# Mutating a minibinder against RsfS

The target was the ribosomal silencing factor RsfS from Clostridia.

Target sequence: MESNQNLAEEIGRLIDSKKGDDIVILDLRGISSVADYFVIASGNSDRQVVAIADHVEDELAKHGIYSKYKDGMKTGRWVVIDYHDILVHIFHKEERDYYNLERLWNDAKKIVLTVDSKGSIHYN

Starting binder: MSEEEKEERFHEGLVKFFFILVRRRPDLSEEEIEELYKRFVKALGGYAPEYVEELKEIVEEYLR

Structure prediction before any mutation:
């Protein structure tokens, strides 16, 4: 299993554990050089968006994985967290459909993540 | 928020995101930046020339 794919999935699990919604992984490999994966999710409020972002960073830091850059924490409307080959996007729900990042890379494989009650990831 | 204000936020957000992508990847080739630029111009839809000009300025500064 590819290490970056595993990391993207773990990020998705962390977002779900903080009740993030509409979790999607875009596989950009061979499509665009900006990253290998985008992880895109929604929160219901600016505070939840910030809390999700903090949770992702805190948990990954426990495993020695640190972000290189982040933006948007002051507003909680669109937070970007840079994990080098993985770019994490956490939107306030009102912003999510508005920017429609999935359309910018509509030629990329889109993986919709569902995490069941046992923490297992299912693809749709 | 009016539809006009929503449209302006959309375009401003895309330009900011383009800047973030370019800044975080100083190793992108001219061809790779041009491909990214074309994606963002298409997303702007051709009715936002001032924002397309902002994208051009970002590309020119990067390639300088």
């Amino acid at each position: 299993m590819e290490s970056n794919q595993n990391l993207a999935e773990e990020i998705g699990r962390l977002i779900d554990s903080k009740k993030g919604d509409d979790i999607v992984i875009l596989d950009l490999r061979g499509i665009s050089s900006v990253a290998d994966y985008f992880v895109i999710a929604s929160g219901n409020s600016d505070r939840q968006v910030v809390a999700i972002a903090d949770h992702v960073e805190d948990e990954l830091a426990k495993h020695g994985i640190y972000s290189k850059y982040k933006d948007g924490m002051k507003t909680g409307r669109w937070v970007v967290i840079d994990y080098h080959d993985i770019l994490v996007h956490i939107f306030h729900k009102e912003e999510r459909d508005y920017y429609n990042l999935e359309r910018l890379w509509n030629d990329a494989k889109k993986i919709v993540l569902t995490v069941d009650s046992k923490g297992s990831i299912h693809y749709n | 928020m009016s539809e006009e204000e929503k449209e302006e936020r959309f375009h401003e957000g895309l330009v900011k995101f383009f800047f973030i992508l370019v800044r975080r990847r100083p190793d992108l080739s001219e061809e790779e930046i041009e491909e990214l630029y074309k994606r963002f111009v298409k997303a702007l839809g051709g009715y936002a020339p001032e924002y397309v000009e902002e994208l051009k300025e970002i590309v020119e500064e990067y390639l300088r």

All structures and binding effects described here were predicted by computer, and none was measured in a laboratory.

## F17E and R25Q

F17, on the binder's first helix, lay among target F38, W78, H89, L101 and W105, while R25, in the following loop, hydrogen-bonded to the backbone of target S33. With F17E and R25Q, the complex was predicted to be less stable. E17 hydrogen-bonded to H89 and kept L101 but lost the other aromatic partners, and Q25 bonded to the target's V34 backbone instead. A carboxylate in such a greasy pocket was the likely cost, though neither mutation was tried alone.

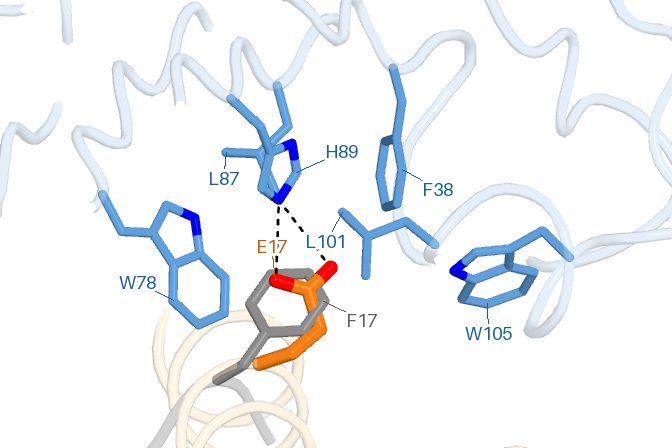
F17E beside target F38, W78, H89, L101 and W105, with the old side chain gray, the new one orange and target residues blue. Only one of the repeated predictions is pictured each time, with dashes for its possible hydrogen bonds; the text counts only contacts that most of the models share.

## K6R and R9G

Early in the first helix, K6 leaned against target Y98 and hydrogen-bonded to it through backbone. R9 made a salt bridge with target E95 and a backbone bond with Y99, but sat near the like-charged R77. Predicted affinity after K6R and R9G stood about level with that of the parent, still the starting binder. R6 did what the lysine had done, and G9 kept the backbone bond. Perhaps losing an attraction and a repulsion together evened out.

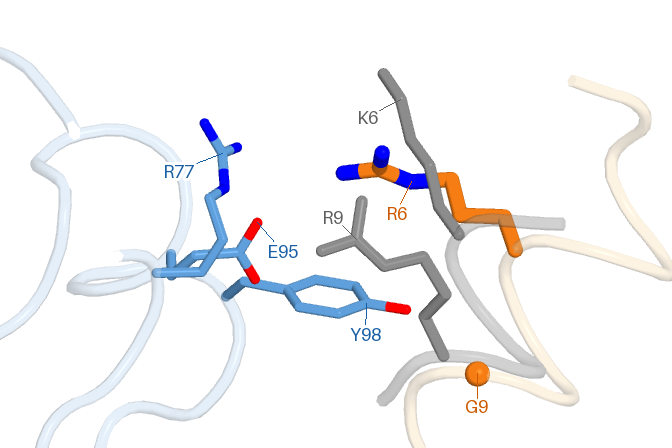
K6R and R9G with target R77, E95 and Y98.

## L28I, E32V and L36Y

Loop residue L28 touched target S33. On the second helix, E32 hydrogen-bonded to that serine and L36 rested against target V34 and W105. L28I, E32V and L36Y together were computed to be strongly unfavorable. The mutant could not be placed reliably on the target. Tyrosine may have been too bulky, or valine a poor helix former, but the effects could not be separated.

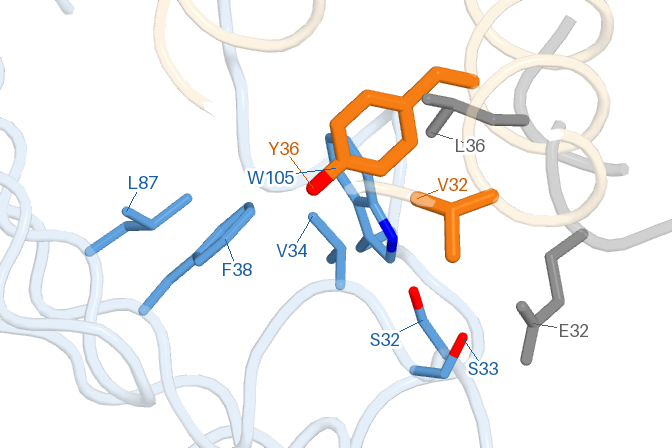
L36Y and E32V with target S33, V34 and W105.

## F10H and R25P

Binder F10 lay against target Y98 and Y99, and R25 had its bond to the target's S33 backbone. Given F10H and R25P, the modelled complex was far less stable, with no trustworthy binding geometry. Histidine is more polar than phenylalanine, and proline restricts the backbone while donating no hydrogen bonds, so either could have been responsible.

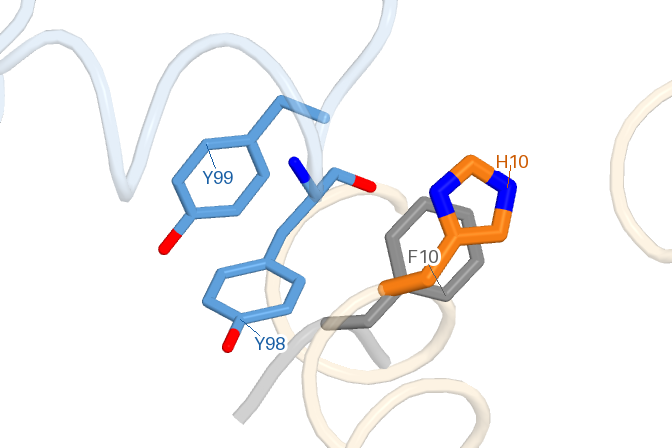
F10H with target Y98 and Y99.

## R9G

This mutant changed only R9, the binder arginine between target E95 and R77. Expected affinity after R9G was about the same as the parent's, and the parent was kept. The backbone bond to target Y99 survived, and binder F10 gained one to Y98. The arginine side chain apparently contributed little on balance, salt bridge notwithstanding.

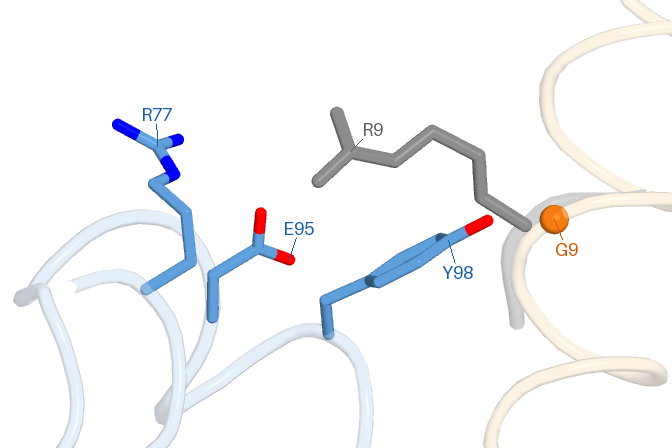
R9G with target R77, E95 and Y98.

## F10V and L14D

F10 contacted the two target tyrosines, and L14, a helical turn further on, only grazed target Y99 and L104. The pair F10V and L14D was predicted to be highly unfavorable, and no dependable complex emerged. Removing a ring and placing a charge beside nonpolar surface could both have hurt.

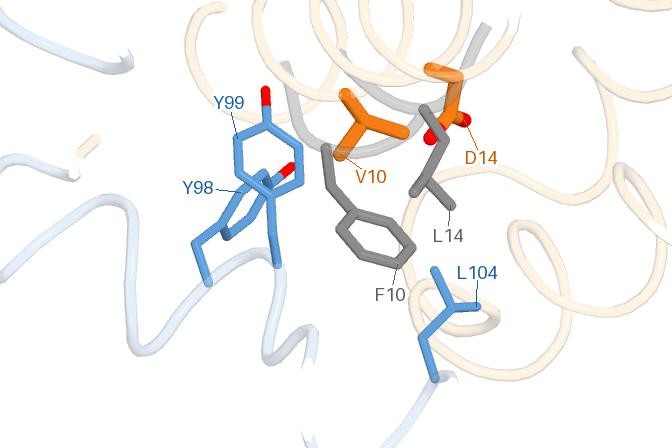
F10V and L14D with target Y98, Y99 and L104.

## R9G, F17L and R24L

Binder R9 paired with target E95, and F17 occupied the aromatic pocket. R24, late in the first helix, salt-bridged to target D82, touched L87 and hydrogen-bonded to the backbones of V34 and H84. With R9G, F17L and R24L, the complex was predicted to be more stable, and this mutant became the parent.

The binder shifted on the target. G9 hardly made contact, L17 met target W78 and L101, and L24 met Y69 and L87. Binder R25 took over the polar bonds to D82, V34 and H84, while E7 and F10 reached target R103. Since R9G alone had been neutral, the gain probably involved one or both leucines and the new seating.

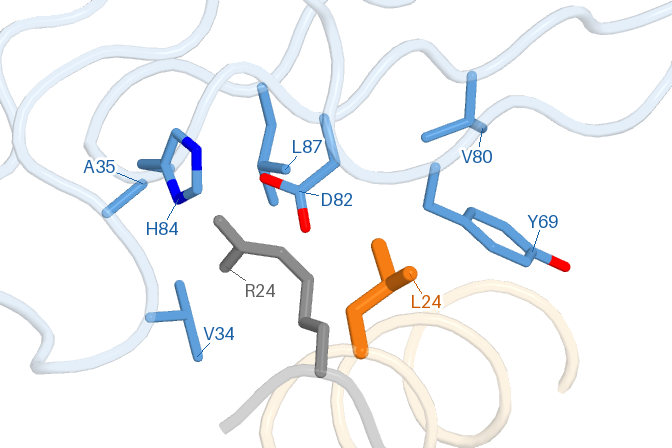
R24L with target V34, Y69, D82, H84 and L87.

## F10Q, R23M and R25Y

In the new parent, F10 sat against target N100, L101 and R103, R23 brushed target Y69, and R25 held its inherited bonds despite the nearby positive charge of target K68. Predicted affinity after F10Q, R23M and R25Y fell far below the parent's. No reliable arrangement was found, plausibly because a hydrophobic anchor and the salt bridge to D82 were removed at once.

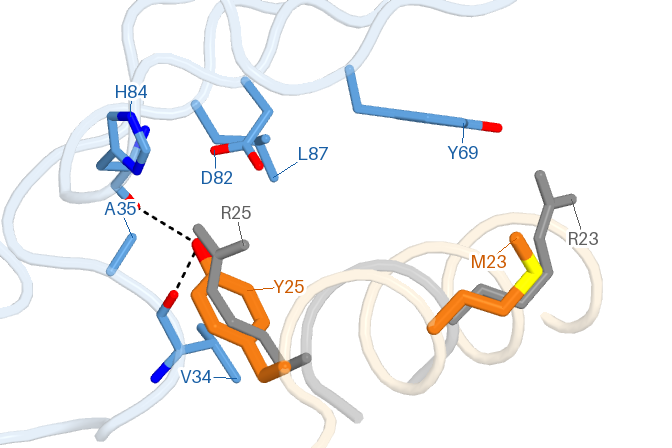
R25Y and R23M with target V34, Y69, D82 and H84.

## F10V, L17M and L21A

Along the first helix, F10 met target N100, L101 and R103, L17 met W78 and L101, and L21 met V34. F10V, L17M and L21A were modelled as very unfavorable, leaving the binder's position uncertain. Shrinking two of these three side chains probably left too little nonpolar surface to seat the helix.

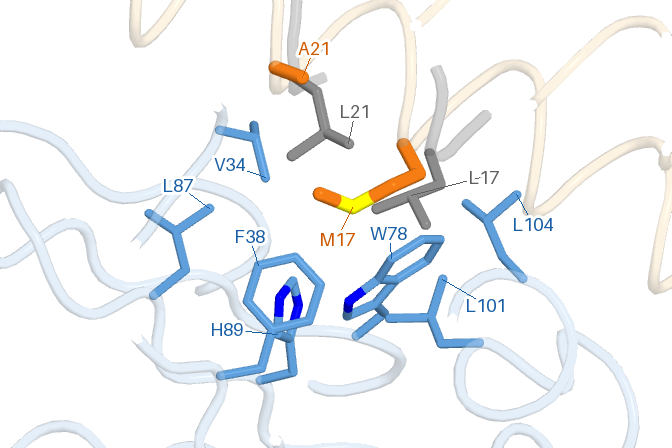
L17M and L21A with target V34, W78 and L101.

## E8D, E32S and L36M

Binder E8 skimmed target Y98, while E32 and L36 rested on target S33 and V34, respectively. Once the binder carried E8D, E32S and L36M, the computed complex was much less stable. Yet D8 and M36 kept their partners and S32 hydrogen-bonded to S33, although binder L21 lost V34. These contacts hardly explained so large a drop. Aspartate and serine may have weakened the helices themselves.

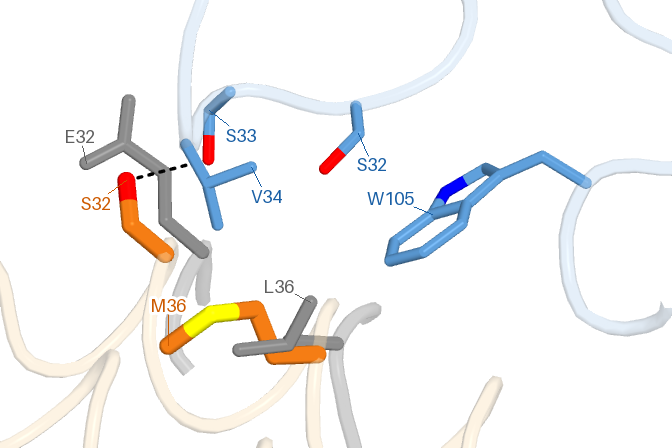
L36M and E32S with target S33, V34 and W105.

## M1Q and E5F

The binder's N-terminal M1 lay against target Y98, which E5 only just reached. Modelled affinity after M1Q and E5F stood below the parent's. Q1 found no lasting partner, and F5 remained marginal to Y98. The mutant seemed to have given up a nonpolar contact without burying its new ring.

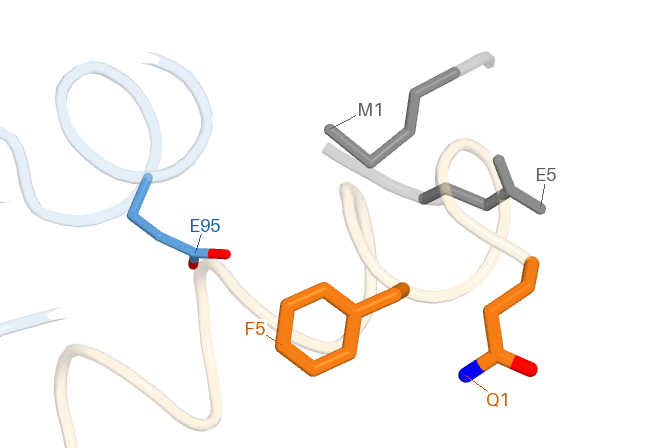
M1Q and E5F with target E95, the old binder superimposed on the new pose.

## R39I

R39, on the second helix, salt-bridged to target D107, hydrogen-bonded to the L104 backbone and lay along L104 and W105. R39I had essentially no predicted effect and was not adopted here. I39 kept only the L104 contact, while binder L21 gained target F38. The arginine's polar bonds appeared dispensable, perhaps because water competes well for such partners.

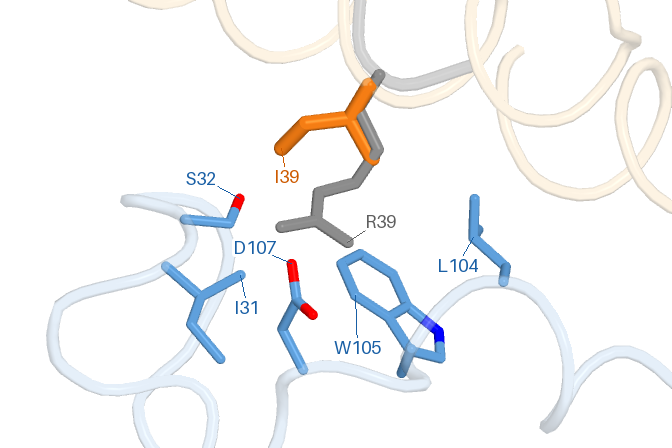
R39I with target L104, W105 and D107.

## L14P

In this parent, L14 was in firm contact with target L101 and L104. With L14P, the complex was expected to be far less stable. P14 touched target Y98 instead, binder F10 lost L101 and R103, and E7 lost its salt bridge to R103. Proline cannot make the helical backbone hydrogen bond and probably distorted this stretch.

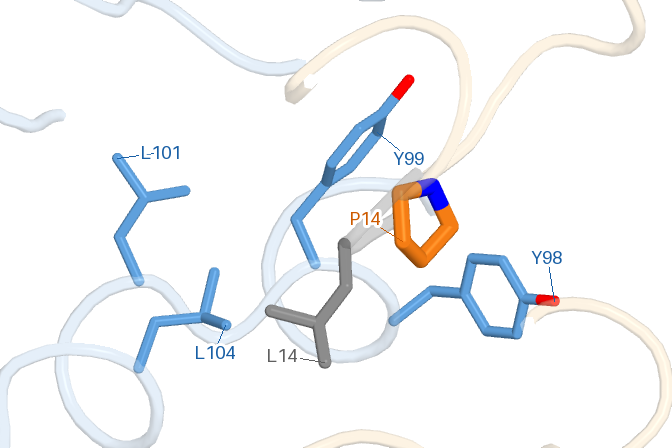
L14P with target Y98, L101 and L104.

## L14A

The same leucine, against target L101 and L104, was next shortened to alanine. Predicted affinity after L14A stood above the parent's, making this the new parent. A14 retained L104. Binder F10 exchanged target L101 for L104 and gained a backbone-to-backbone bond with Y98, and L17 reached target W105. Unlike proline or aspartate, alanine is both small and helix-friendly, which likely let its neighbors settle against the target.

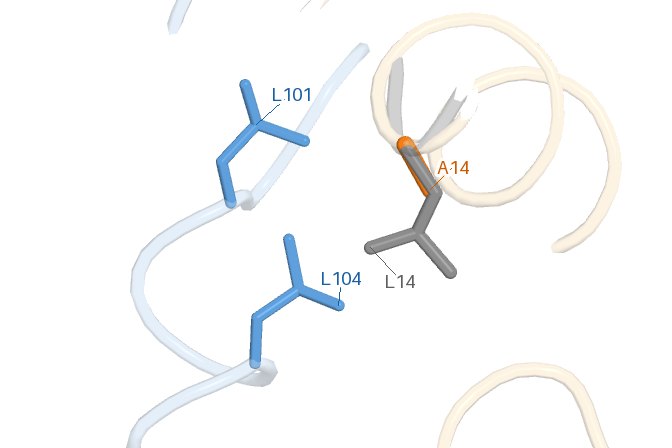
L14A with target L101 and L104.

## K16L

K16, midway along the first helix, lay against target W78. K16L was computed to be roughly neutral, so the lysine stayed. L16 kept W78 and added target Y99. The lysine's aliphatic stem probably supplied what this position needed already.

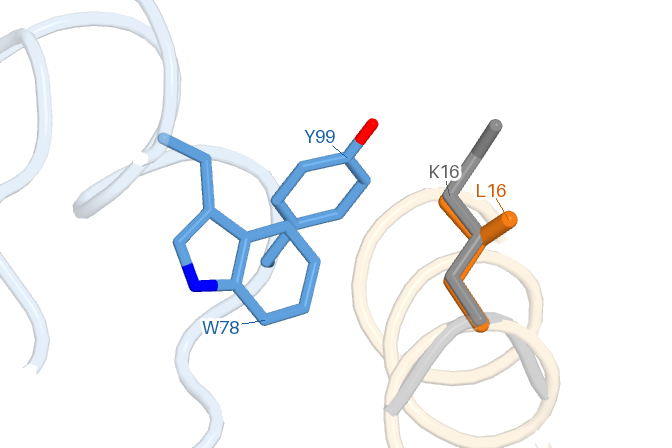
K16L with target W78 and Y99.

## G13A

Binder G13 made only glancing contact with target W78, Y99 and L101. Given G13A, the modelled complex was less stable. A13 pressed against target Y98 and Y99, and binder F10 and E12 both lost their hydrogen bonds to Y98. Alanine usually stabilizes a helix, but here even a methyl group seemed to crowd the tyrosines.

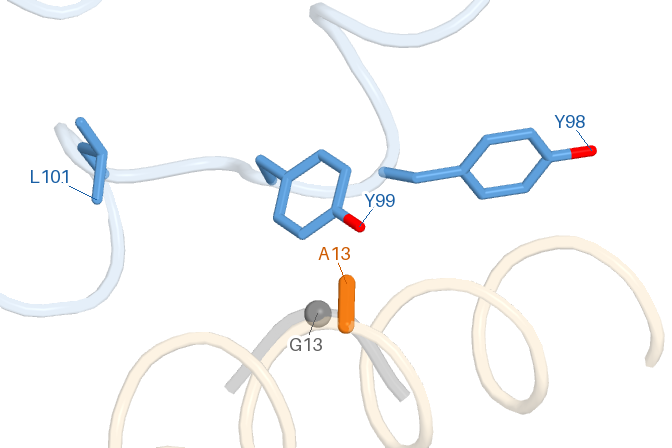
G13A with target Y98, Y99 and L101.

## L21F

Binder L21 now touched target V34 and W105. Expected affinity after L21F was lower than the parent's. F21 kept both partners and added target F38 and L87, but binder K16 lost target W78. The ring may have propped the helix away from the surface, offsetting its broader contact.

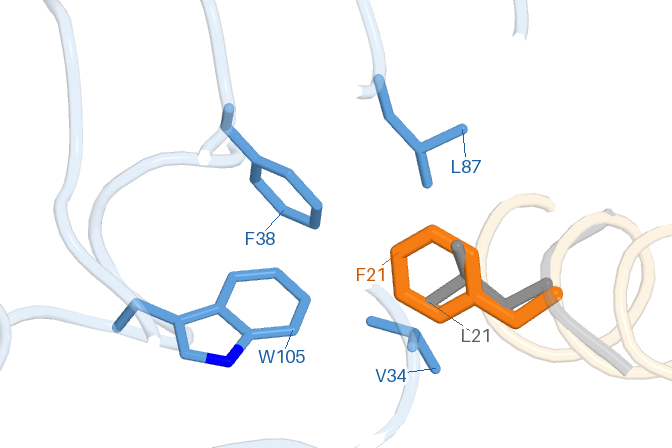
L21F with target V34, F38, L87 and W105.

## F10W

Binder F10 sat against target R103 and L104, its backbone bonded to that of Y98. F10W was predicted to be strongly unfavorable. W10 kept R103 and L104 and reached target Y99, but the backbone bond disappeared. Binder A14, K16 and L17 also lost target L104, W78 and W105, respectively. The indole was probably too large for a site that seemed closely matched to phenylalanine.

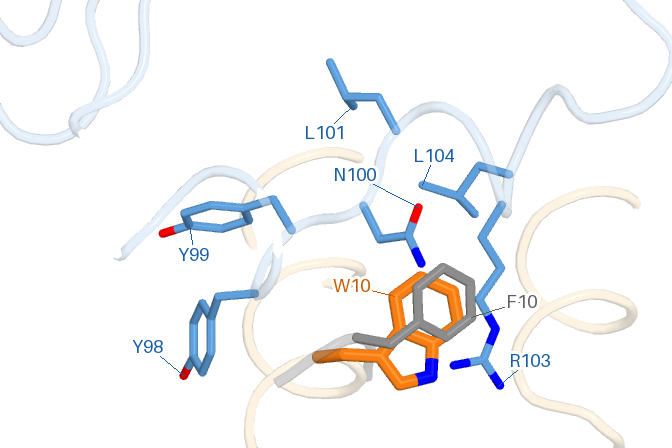
F10W with target Y98, Y99, R103 and L104.

## V22L and R39I

V22, on the first helix, had no persistent target contact. R39 salt-bridged to target D107, lay on W105 and hydrogen-bonded to the backbones of I31 and L104. With V22L and R39I, the complex was predicted to be more stable, and both were kept.

I39 nestled against target I31 and W105, and binder L21 gained target F38, although F10 lost its backbone bond and L17 lost W105. L22 still had no steady partner but may have firmed up the binder's fold. R39I had been neutral only in an earlier parent, so neither mutation could take sole credit.

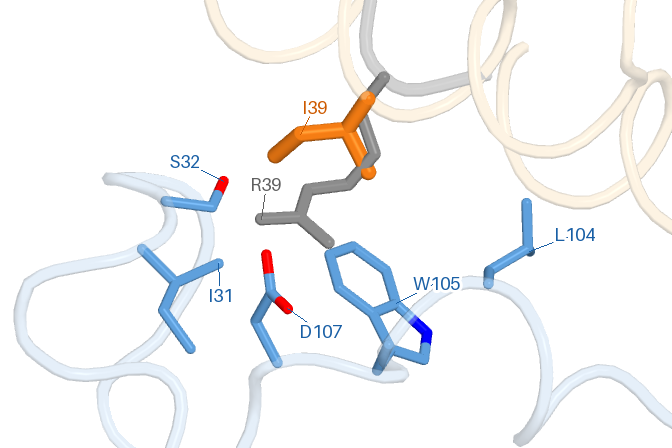
R39I with target I31, L104, W105 and D107.

## The resulting binder

That mutant was the best overall, carrying R9G, L14A, F17L, V22L, R24L and R39I. Its interface was modelled with confidence, and its predicted binding was far better than the starting binder's.

Final binder: MSEEEKEEGFHEGAVKLFFILLRLRPDLSEEEIEELYKIFVKALGGYAPEYVEELKEIVEEYLR

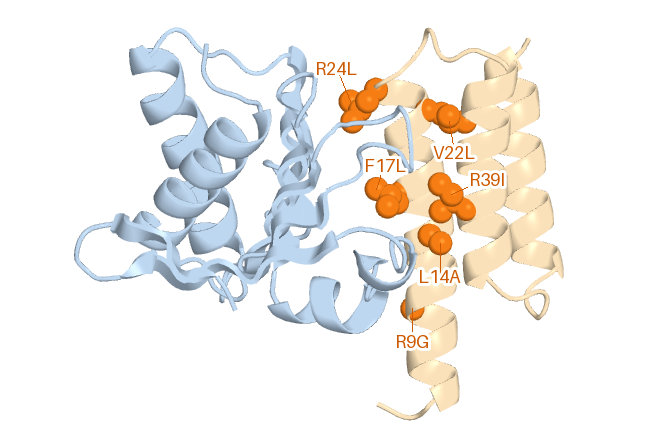
The final complex, with the target pale blue, the binder pale orange and side chains that differ from the start as orange spheres.

## What RsfS wants from a binder

The predictions favored a mostly nonpolar face of well-fitted side chains. On the first helix, that meant F10 against target R103 and L104, L17 against W78 and L101, L21 against V34, F38 and W105, and L24 against Y69 and L87. Small residues were preferred between them, glycine at binder position 13 and alanine at 14. From the second helix, L36, I39, F40 and A43 covered target I31, V34, L104 and W105, though the last two binder positions were never varied.

Among polar contacts, the favored design kept binder R25 bonded to target D82 and the V34 and H84 backbones, and E7 paired with target R103. The salt bridges from binder R9 and R39 appeared expendable, and position 16 accepted lysine or leucine.

The predictions argued against extra bulk at binder positions 10, 13 and 21, and against proline at 14. Every mutant that replaced F10 fared much worse. On weaker evidence from combined mutations, they also discouraged acidic residues at 14 or 17, replacing R25, and changing E32 and L36 together.